A loop rich in proline and glycine gives a binder little to hold: shallow rings, bare backbone and few side chains to bury. That is the problem posed by this site on Protein HMF1, from leotiomyceta, where such a loop lies near a phenylalanine and some charged residues.

Target sequence: MSATPVFTKNAAPPAGPYSQAIKTPTTIYCSGQIPCDAEGNLVEGTIQEKTAACIANLKAVLEEAGSGIEKVVKVNAFLTDMANFAAMNEEYAKWFVHKPARSCVAVKQLPKGVDVEIECIALP

Starting design, a 72-residue helical minibinder: SEYLRRVREALFRGDLERFFRLMEPVGQSEALFDALGPKAGKIFSNYMILKQEREKGEDTSETRADLRELLS

Here is the predicted structure of the unmutated complex.
Amino acid sequence: MSATPVFTKNAAPPAGPYSQAIKTPTTIYCSGQIPCDAEGNLVEGTIQEKTAACIANLKAVLEEAGSGIEKVVKVNAFLTDMANFAAMNEEYAKWFVHKPARSCVAVKQLPKGVDVEIECIALP
Amino acid sequence: SEYLRRVREALFRGDLERFFRLMEPVGQSEALFDALGPKAGKIFSNYMILKQEREKGEDTSETRADLRELLS
């Protein structure tokens, strides 16, 4: 019982057979979130709006796990084009004011053809 | 699909033991996940919530109602 799956109706439903997060006694590992709402629809718009949708999903999952955005210690951000880096950062900085460790990379493709995905690791 | 029909039937009959048996492999199989159709993510998520509610002895009525709507 050292790892507990976390599921909430308040975040985008899983797009495959995986948990929204796994909670351990010391650490919460959140699945990457694409810009998708709790109804399962892709969010359209600016990179900032898509970034906000990704992070809103992480926030809902973390809250279900008994944690919060403020307890995030590591973020992985995935873009399909680094030209979007500044726009993503503009929104990102509003949520992660405590500045957790981060990696940001451009990848060839993301699920459902989206242009941003964000995952995180947090304390309980 | 025939799998989705069996899942739906088990839930609507109130046969939760059969429903859980049918849903258990979904966590290990993309094919079974996809066979749940366009609402697969919500069905799977609500199944996991229901399982956790039962393990904790919590009220399952809202989650069971959500599953019935998703599978209707």

Every structure and outcome here is computed from a model of the interface, and none is measured.

The binder's fourth helix supplies most of the starting contacts, running past the target's Pro5, Phe7, Thr8, Lys9 and prolines beyond. Helix 3 meets the target's Ala15 to Pro17, and helix 5 reaches its Lys9. Each variant is built on the running best, initially the starting design.

## Variant 1: F33Y

F33Y is predicted to associate less readily than the running best. In helix 3, Phe33 lies against the target's Ala15, Gly16 and Pro17. Tyrosine adds only a hydroxyl, yet the complex can no longer be modelled reliably. This largely nonpolar patch may not accommodate the added group.

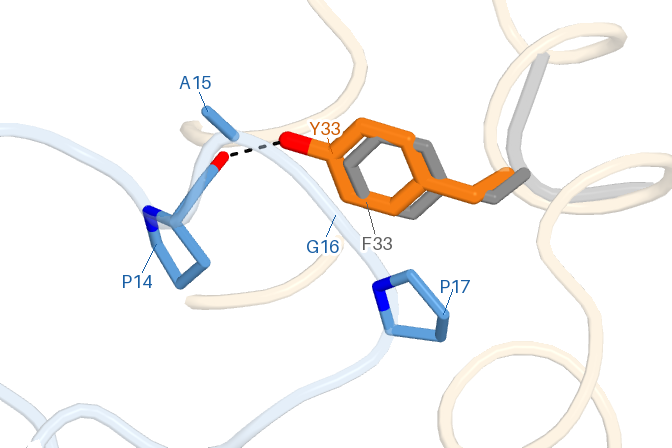
F33Y beside the target's Pro14 to Pro17, with the old side chain gray, the new one orange and target residues blue. Each close-up shows one of several predicted models, with close polar atoms joined by dashes; some don't hold up in repeat predictions, and the text doesn't count them.

## Variant 2: N46W

With N46W, predicted affinity is essentially unaltered. Asn46, in helix 4, only grazes the target's Lys9, while tryptophan rests against it. The extra contact brings no evident gain, so the asparagine stays.

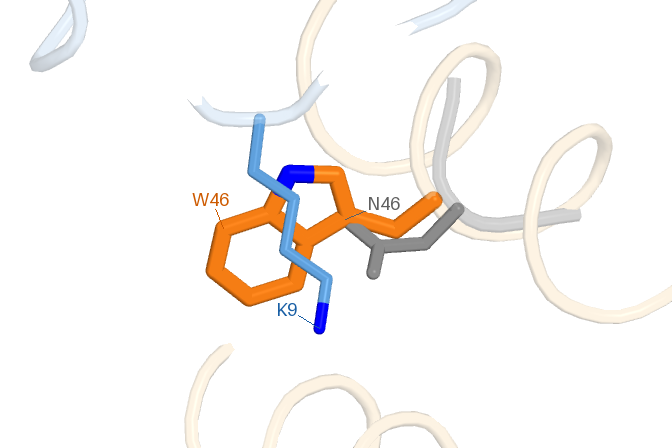
N46W and the target's Lys9.

## Variant 3: G41A

For binding the target, G41A is predicted to be highly detrimental. Gly41, in helix 4, sits just by the target's Pro13 and Pro14, and alanine leaves the pose uncertain. The likely reading is that the helix passes too close to those rings to fit even a methyl group.

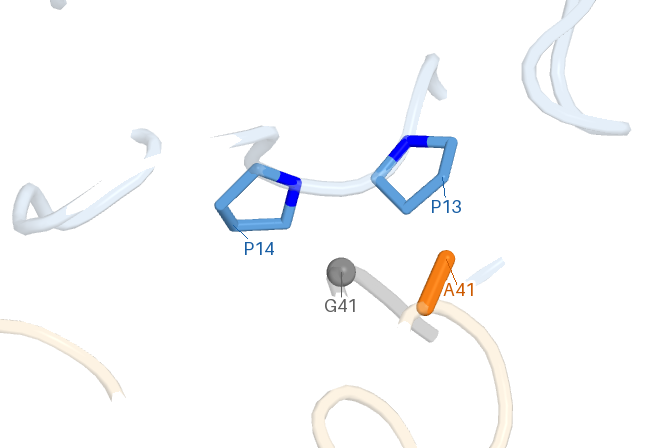
G41A next to the target's Pro13 and Pro14.

## Variant 4: D66F

D66F is expected to weaken the complex. Asp66, in helix 5, forms a salt bridge with the target's Lys9. Phenylalanine cannot supply that opposing charge, which may be why no dependable pose emerges.

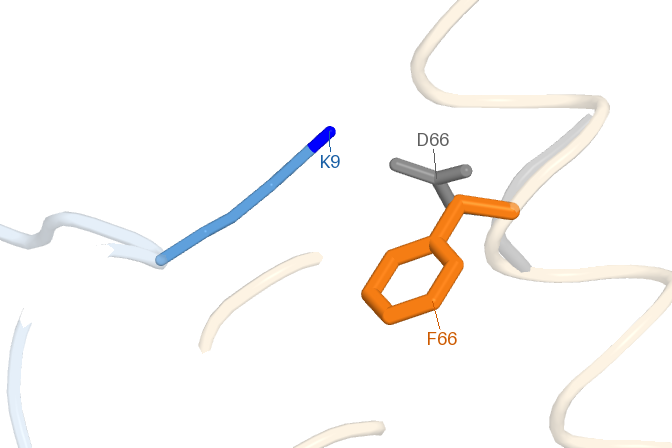
D66F laid onto the earlier design's pose, with the target's Lys9.

## Variant 5: I49W/E62D

Versus the running best, I49W/E62D is predicted to be the weaker binder. Ile49, in helix 4, covers the target's Phe7, Thr8 and Lys9, while Glu62, in helix 5, only brushes Lys9. The variant's placement is uncertain. Tryptophan's bulk is a plausible cause, but this pair cannot separate the mutations.

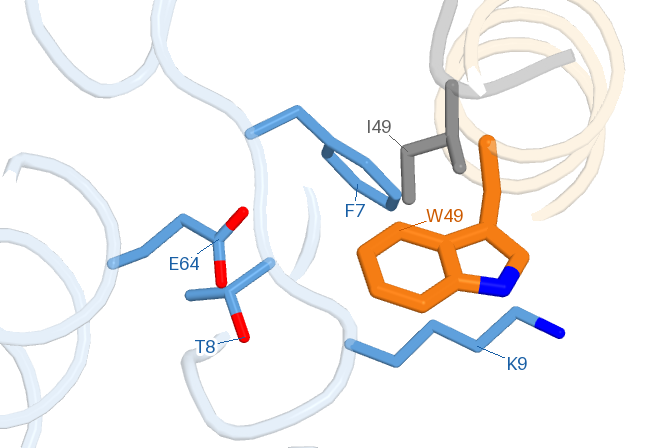
I49W with the target's Phe7, Thr8, Lys9 and Glu64.

## Variant 6: F33L

For F33L, the predicted advantage goes to the running best. Leucine keeps the position hydrophobic but gives no trustworthy pose. The target's Ala15 to Pro17 stretch apparently suits a flat ring better than a shorter, branched chain.

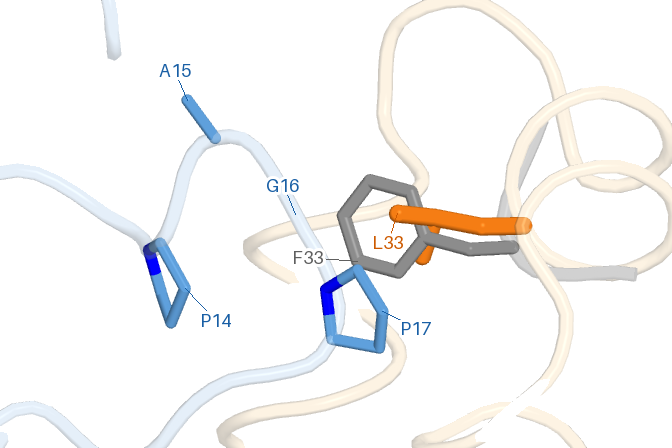
F33L laid onto the earlier design's pose, with the target's Pro14 to Pro17.

## Variant 7: I49Y

I49Y is modelled to associate less readily than the running best. Replacing the compact isoleucine over the target's Phe7, Thr8 and Lys9 again leaves the docking unresolved. With no second mutation involved, this suggests that a large aromatic fits poorly here.

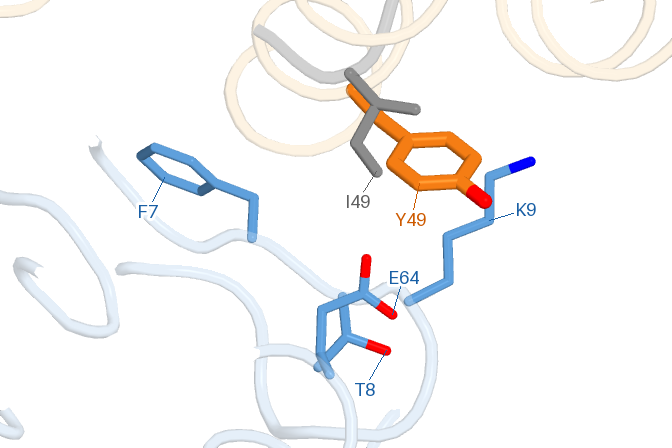
I49Y with the target's Phe7, Thr8, Lys9 and Glu64.

## Variant 8: E62D

E62D leaves predicted affinity about where it was, and is not kept. Either acid makes only glancing contact with the target's Lys9. That points to the tryptophan as the likely liability in I49W/E62D.

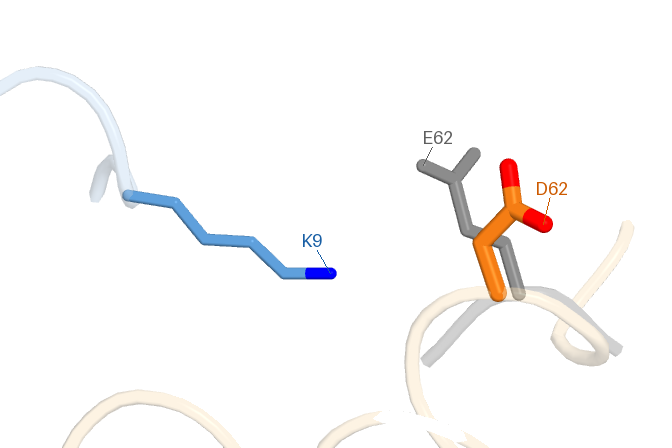
E62D near the target's Lys9.

## Variant 9: S45L

S45L is predicted to be beneficial for binding and becomes the running best. Ser45, in helix 4, hardly reaches the target's Phe7, Thr8 and Pro14. Leucine settles against Phe7, Thr8 and Lys9, probably filling space that the small polar residue left open. The gain comes even though the binder's Met48 loses contact with the target's Pro5.

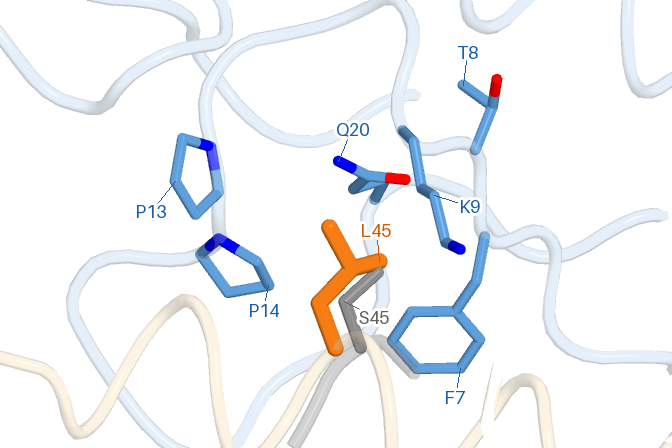
S45L among the target's Phe7, Thr8, Lys9, Pro13, Pro14 and Gln20.

## Variant 10: I49E

I49E is expected to weaken the complex greatly. In the running best, Ile49 leans on the target's Lys9. An acid might seem a natural partner, but no credible pose results. The position probably needs compact nonpolar contact, which lysine's hydrocarbon stem can offer.

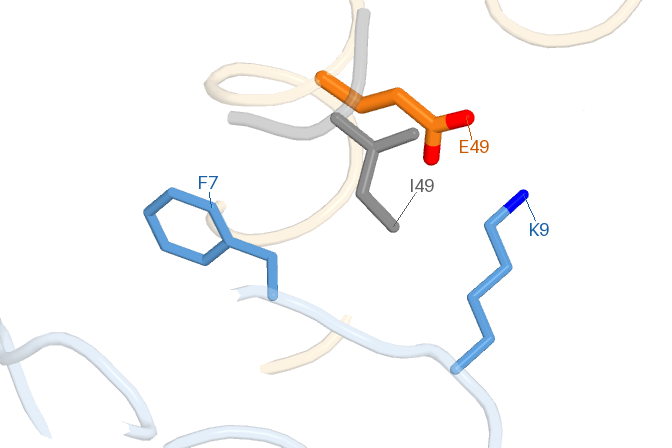
I49E beside the target's Phe7 and Lys9.

## Variant 11: F44L/L45A

F44L/L45A is predicted to be a far weaker binder than the running best. In helix 4, Phe44 spans the target's Phe7, Pro14 and Pro17, and Leu45 covers Phe7 to Lys9. Shrinking both presumably strips too much nonpolar surface to define a pose, though their shares of the loss are unknown.

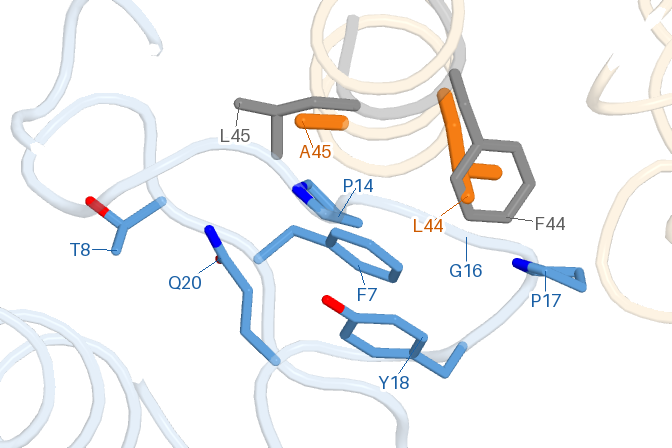
F44L/L45A with the target's Phe7, Thr8, Pro14, Gly16, Pro17, Tyr18 and Gln20.

## Variant 12: K42E/I49L

Against K42E/I49L, the running best holds a large predicted advantage. Lys42, in helix 4, touches the target's Pro13 and engages its Glu39 through a salt bridge and a backbone hydrogen bond. Glutamate would set like charges together, while leucine reshapes the binder's contact with the target's Lys9. Either could explain why the complex has no reliable model.

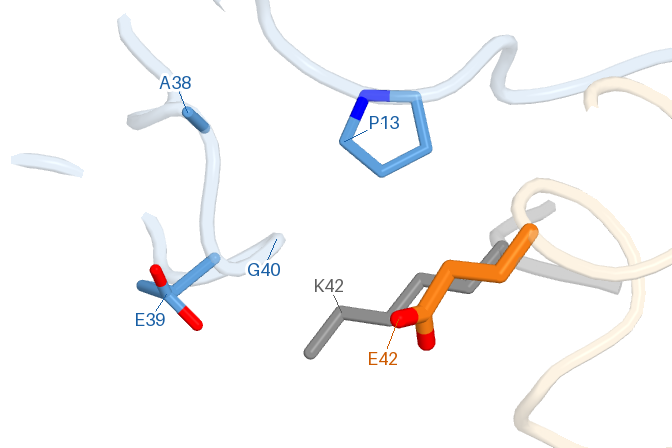
K42E with the target's Pro13, Ala38, Glu39 and Gly40.

## Variant 13: T63E

T63E is predicted to associate more readily than the running best, and is carried forward. Thr63, in helix 5, only skims the target's Lys9. Glutamate forms a salt bridge with it, as the binder's Glu62 now does too. Charge pairing may contribute, but so may removing threonine, whose branched side chain is a poor fit for helices.

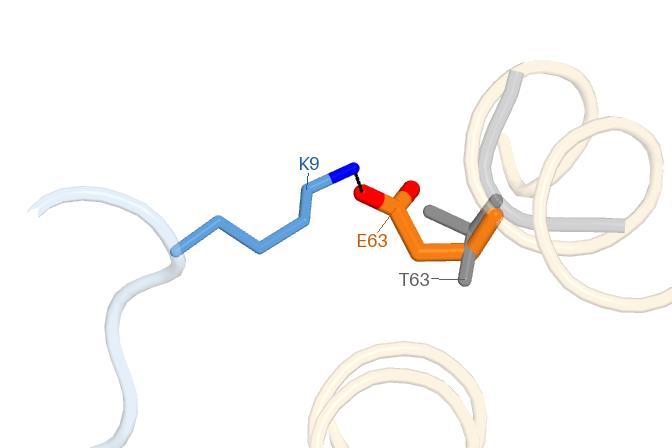
T63E and the target's Lys9.

## Variant 14: G27R/K42L

With G27R/K42L, predicted affinity improves, and both mutations join the running best. Arg27, in helix 2, makes as little contact with the target's Pro17 as glycine did. Leu42 keeps the contact with the target's Pro13 but gives up the bonds to Glu39. That salt bridge is evidently dispensable here, although the contacts neither explain the gain nor assign it to one mutation.

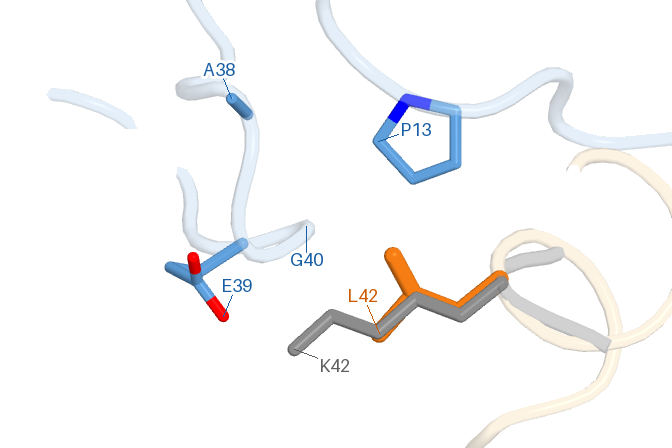
K42L with the target's Pro13, Ala38, Glu39 and Gly40.

## Variant 15: R27Y/L42V

For binding, R27Y/L42V is predicted to be strongly detrimental. Tyr27 meets the target's Tyr18 and hydrogen-bonds to its Ser19, and Val42 still touches its Pro13. Elsewhere, the binder's Asn46 gains a hydrogen bond to the target's Lys9, while Ile49 slips off the target's Phe7. That loss may matter, but these contacts do not readily account for so large a drop.

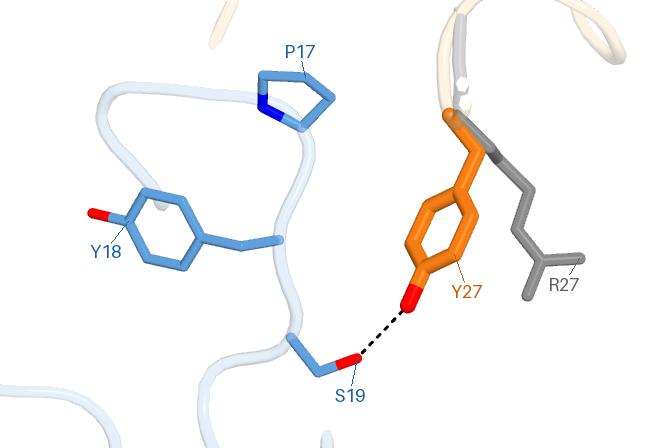
R27Y beside the target's Pro17, Tyr18 and Ser19.

## Variant 16: E63L

E63L is expected to leave the complex about as strong as before, so Glu63 stays. Leucine gives up the salt bridge and scarcely reaches the target's Lys9. The earlier gain may therefore owe more to replacing threonine than to adding charge, since glutamate and leucine both favor helices.

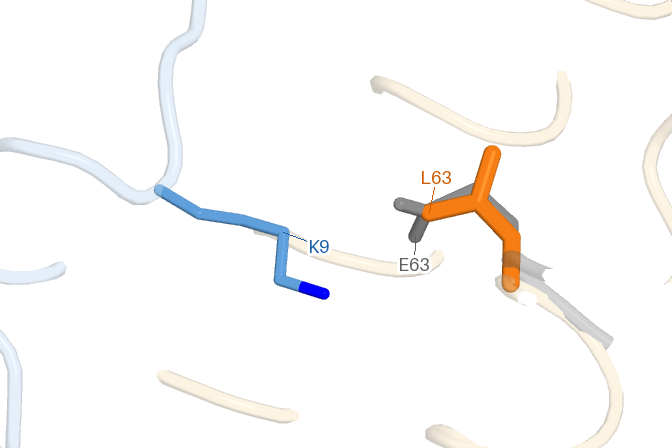
E63L near the target's Lys9.

## Variant 17: F33M

Versus the running best, F33M is predicted to bind much more weakly. Of the target's Ala15, Gly16 and Pro17, methionine holds only Gly16, and the binder's Phe44 also loses Pro17. As with tyrosine and leucine, the inference is that this loop suits a flat, wholly nonpolar ring.

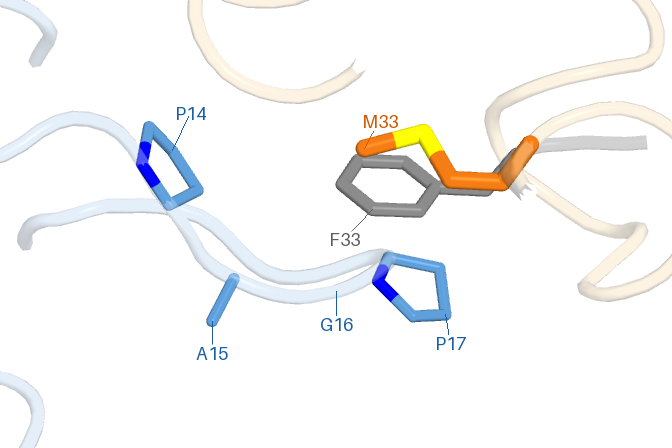
F33M against the target's Pro14 to Pro17.

## Variant 18: G41L/L42W

For G41L/L42W, the prediction favors the running best by a wide margin. Both side chains grow where helix 4 passes the target's Pro13 and Pro14, and no convincing pose remains. Because alanine alone was so costly at position 41, crowding there may be enough, leaving tryptophan's effect unknown.

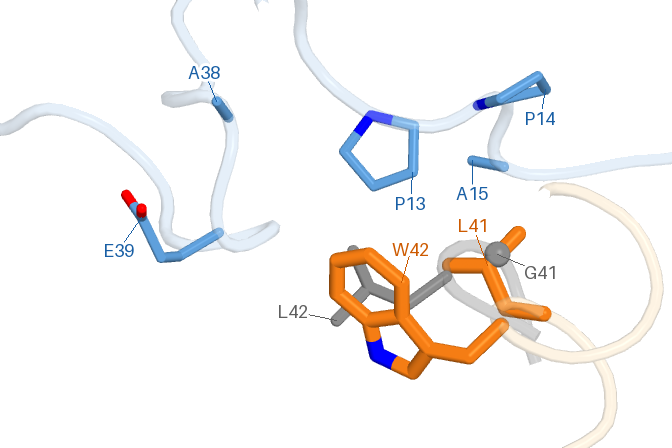
G41L/L42W with the target's Pro13, Pro14, Ala15, Ala38 and Glu39.

## Variant 19: F44W

F44W is modelled to associate less readily than the running best. Tryptophan keeps the target's Pro14 and Pro17 and adds a hydrogen bond to the backbone of its Tyr18, but loses its Phe7. The new bond apparently does not repay the lost aromatic contact.

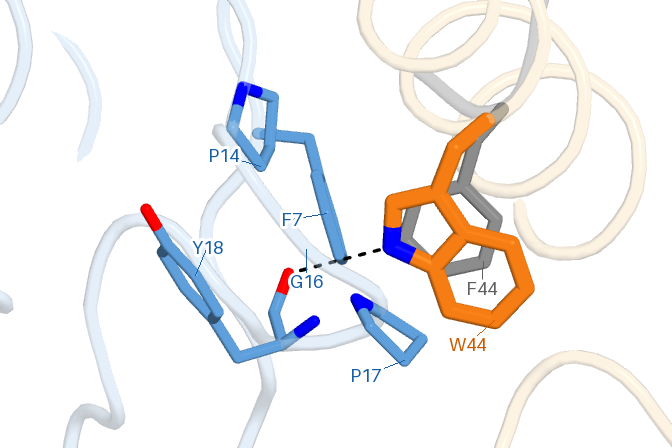
F44W with the target's Phe7, Pro14, Gly16, Pro17 and Tyr18.

## What the target wants

The overall best is variant 14, carrying G27R/K42L/S45L/T63E. It has a confidently modelled interface and is predicted to bind far better than the starting design.

Final sequence: SEYLRRVREALFRGDLERFFRLMEPVRQSEALFDALGPKAGLIFLNYMILKQEREKGEDTSEERADLRELLS

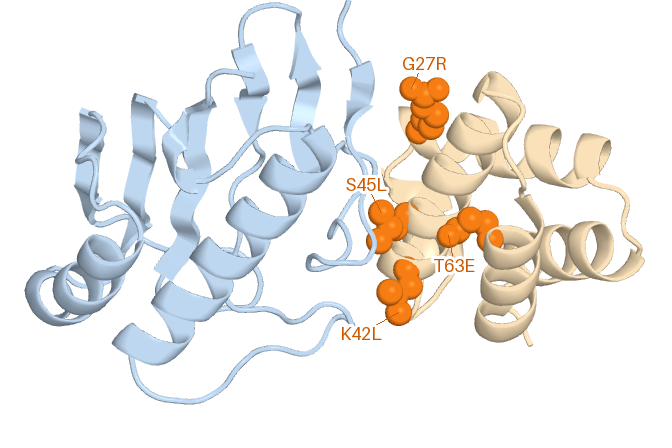
The whole final complex, with the target pale blue, the binder pale orange and side chains that differ from the start as orange spheres.

The predictions favor a closely fitted nonpolar face. On the binder, that means phenylalanine at 33 over the target's Ala15 to Pro17, phenylalanine at 44 linking the target's Phe7 to its prolines, and leucine at 45 and isoleucine at 49 along the target's Phe7 to Lys9. Position 41 does best as glycine. Leu42 serves against the target's Pro13, though it was only tested together with Arg27.

Around this face, the binder's Met48 touches the target's Phe7, its Glu30 meets Pro17, and its Gln52 bonds to the backbone of Pro5, all untested by mutation. The predictions also favor keeping Asp66 opposite the target's Lys9, while position 63 accepts glutamate or leucine.

They argue against a side chain at 41, a large aromatic or an acid at 49, and trading either phenylalanine for a near relative. An added hydrogen bond is no assurance of stronger predicted binding, especially when a nonpolar contact with the target's Phe7 is lost along the way.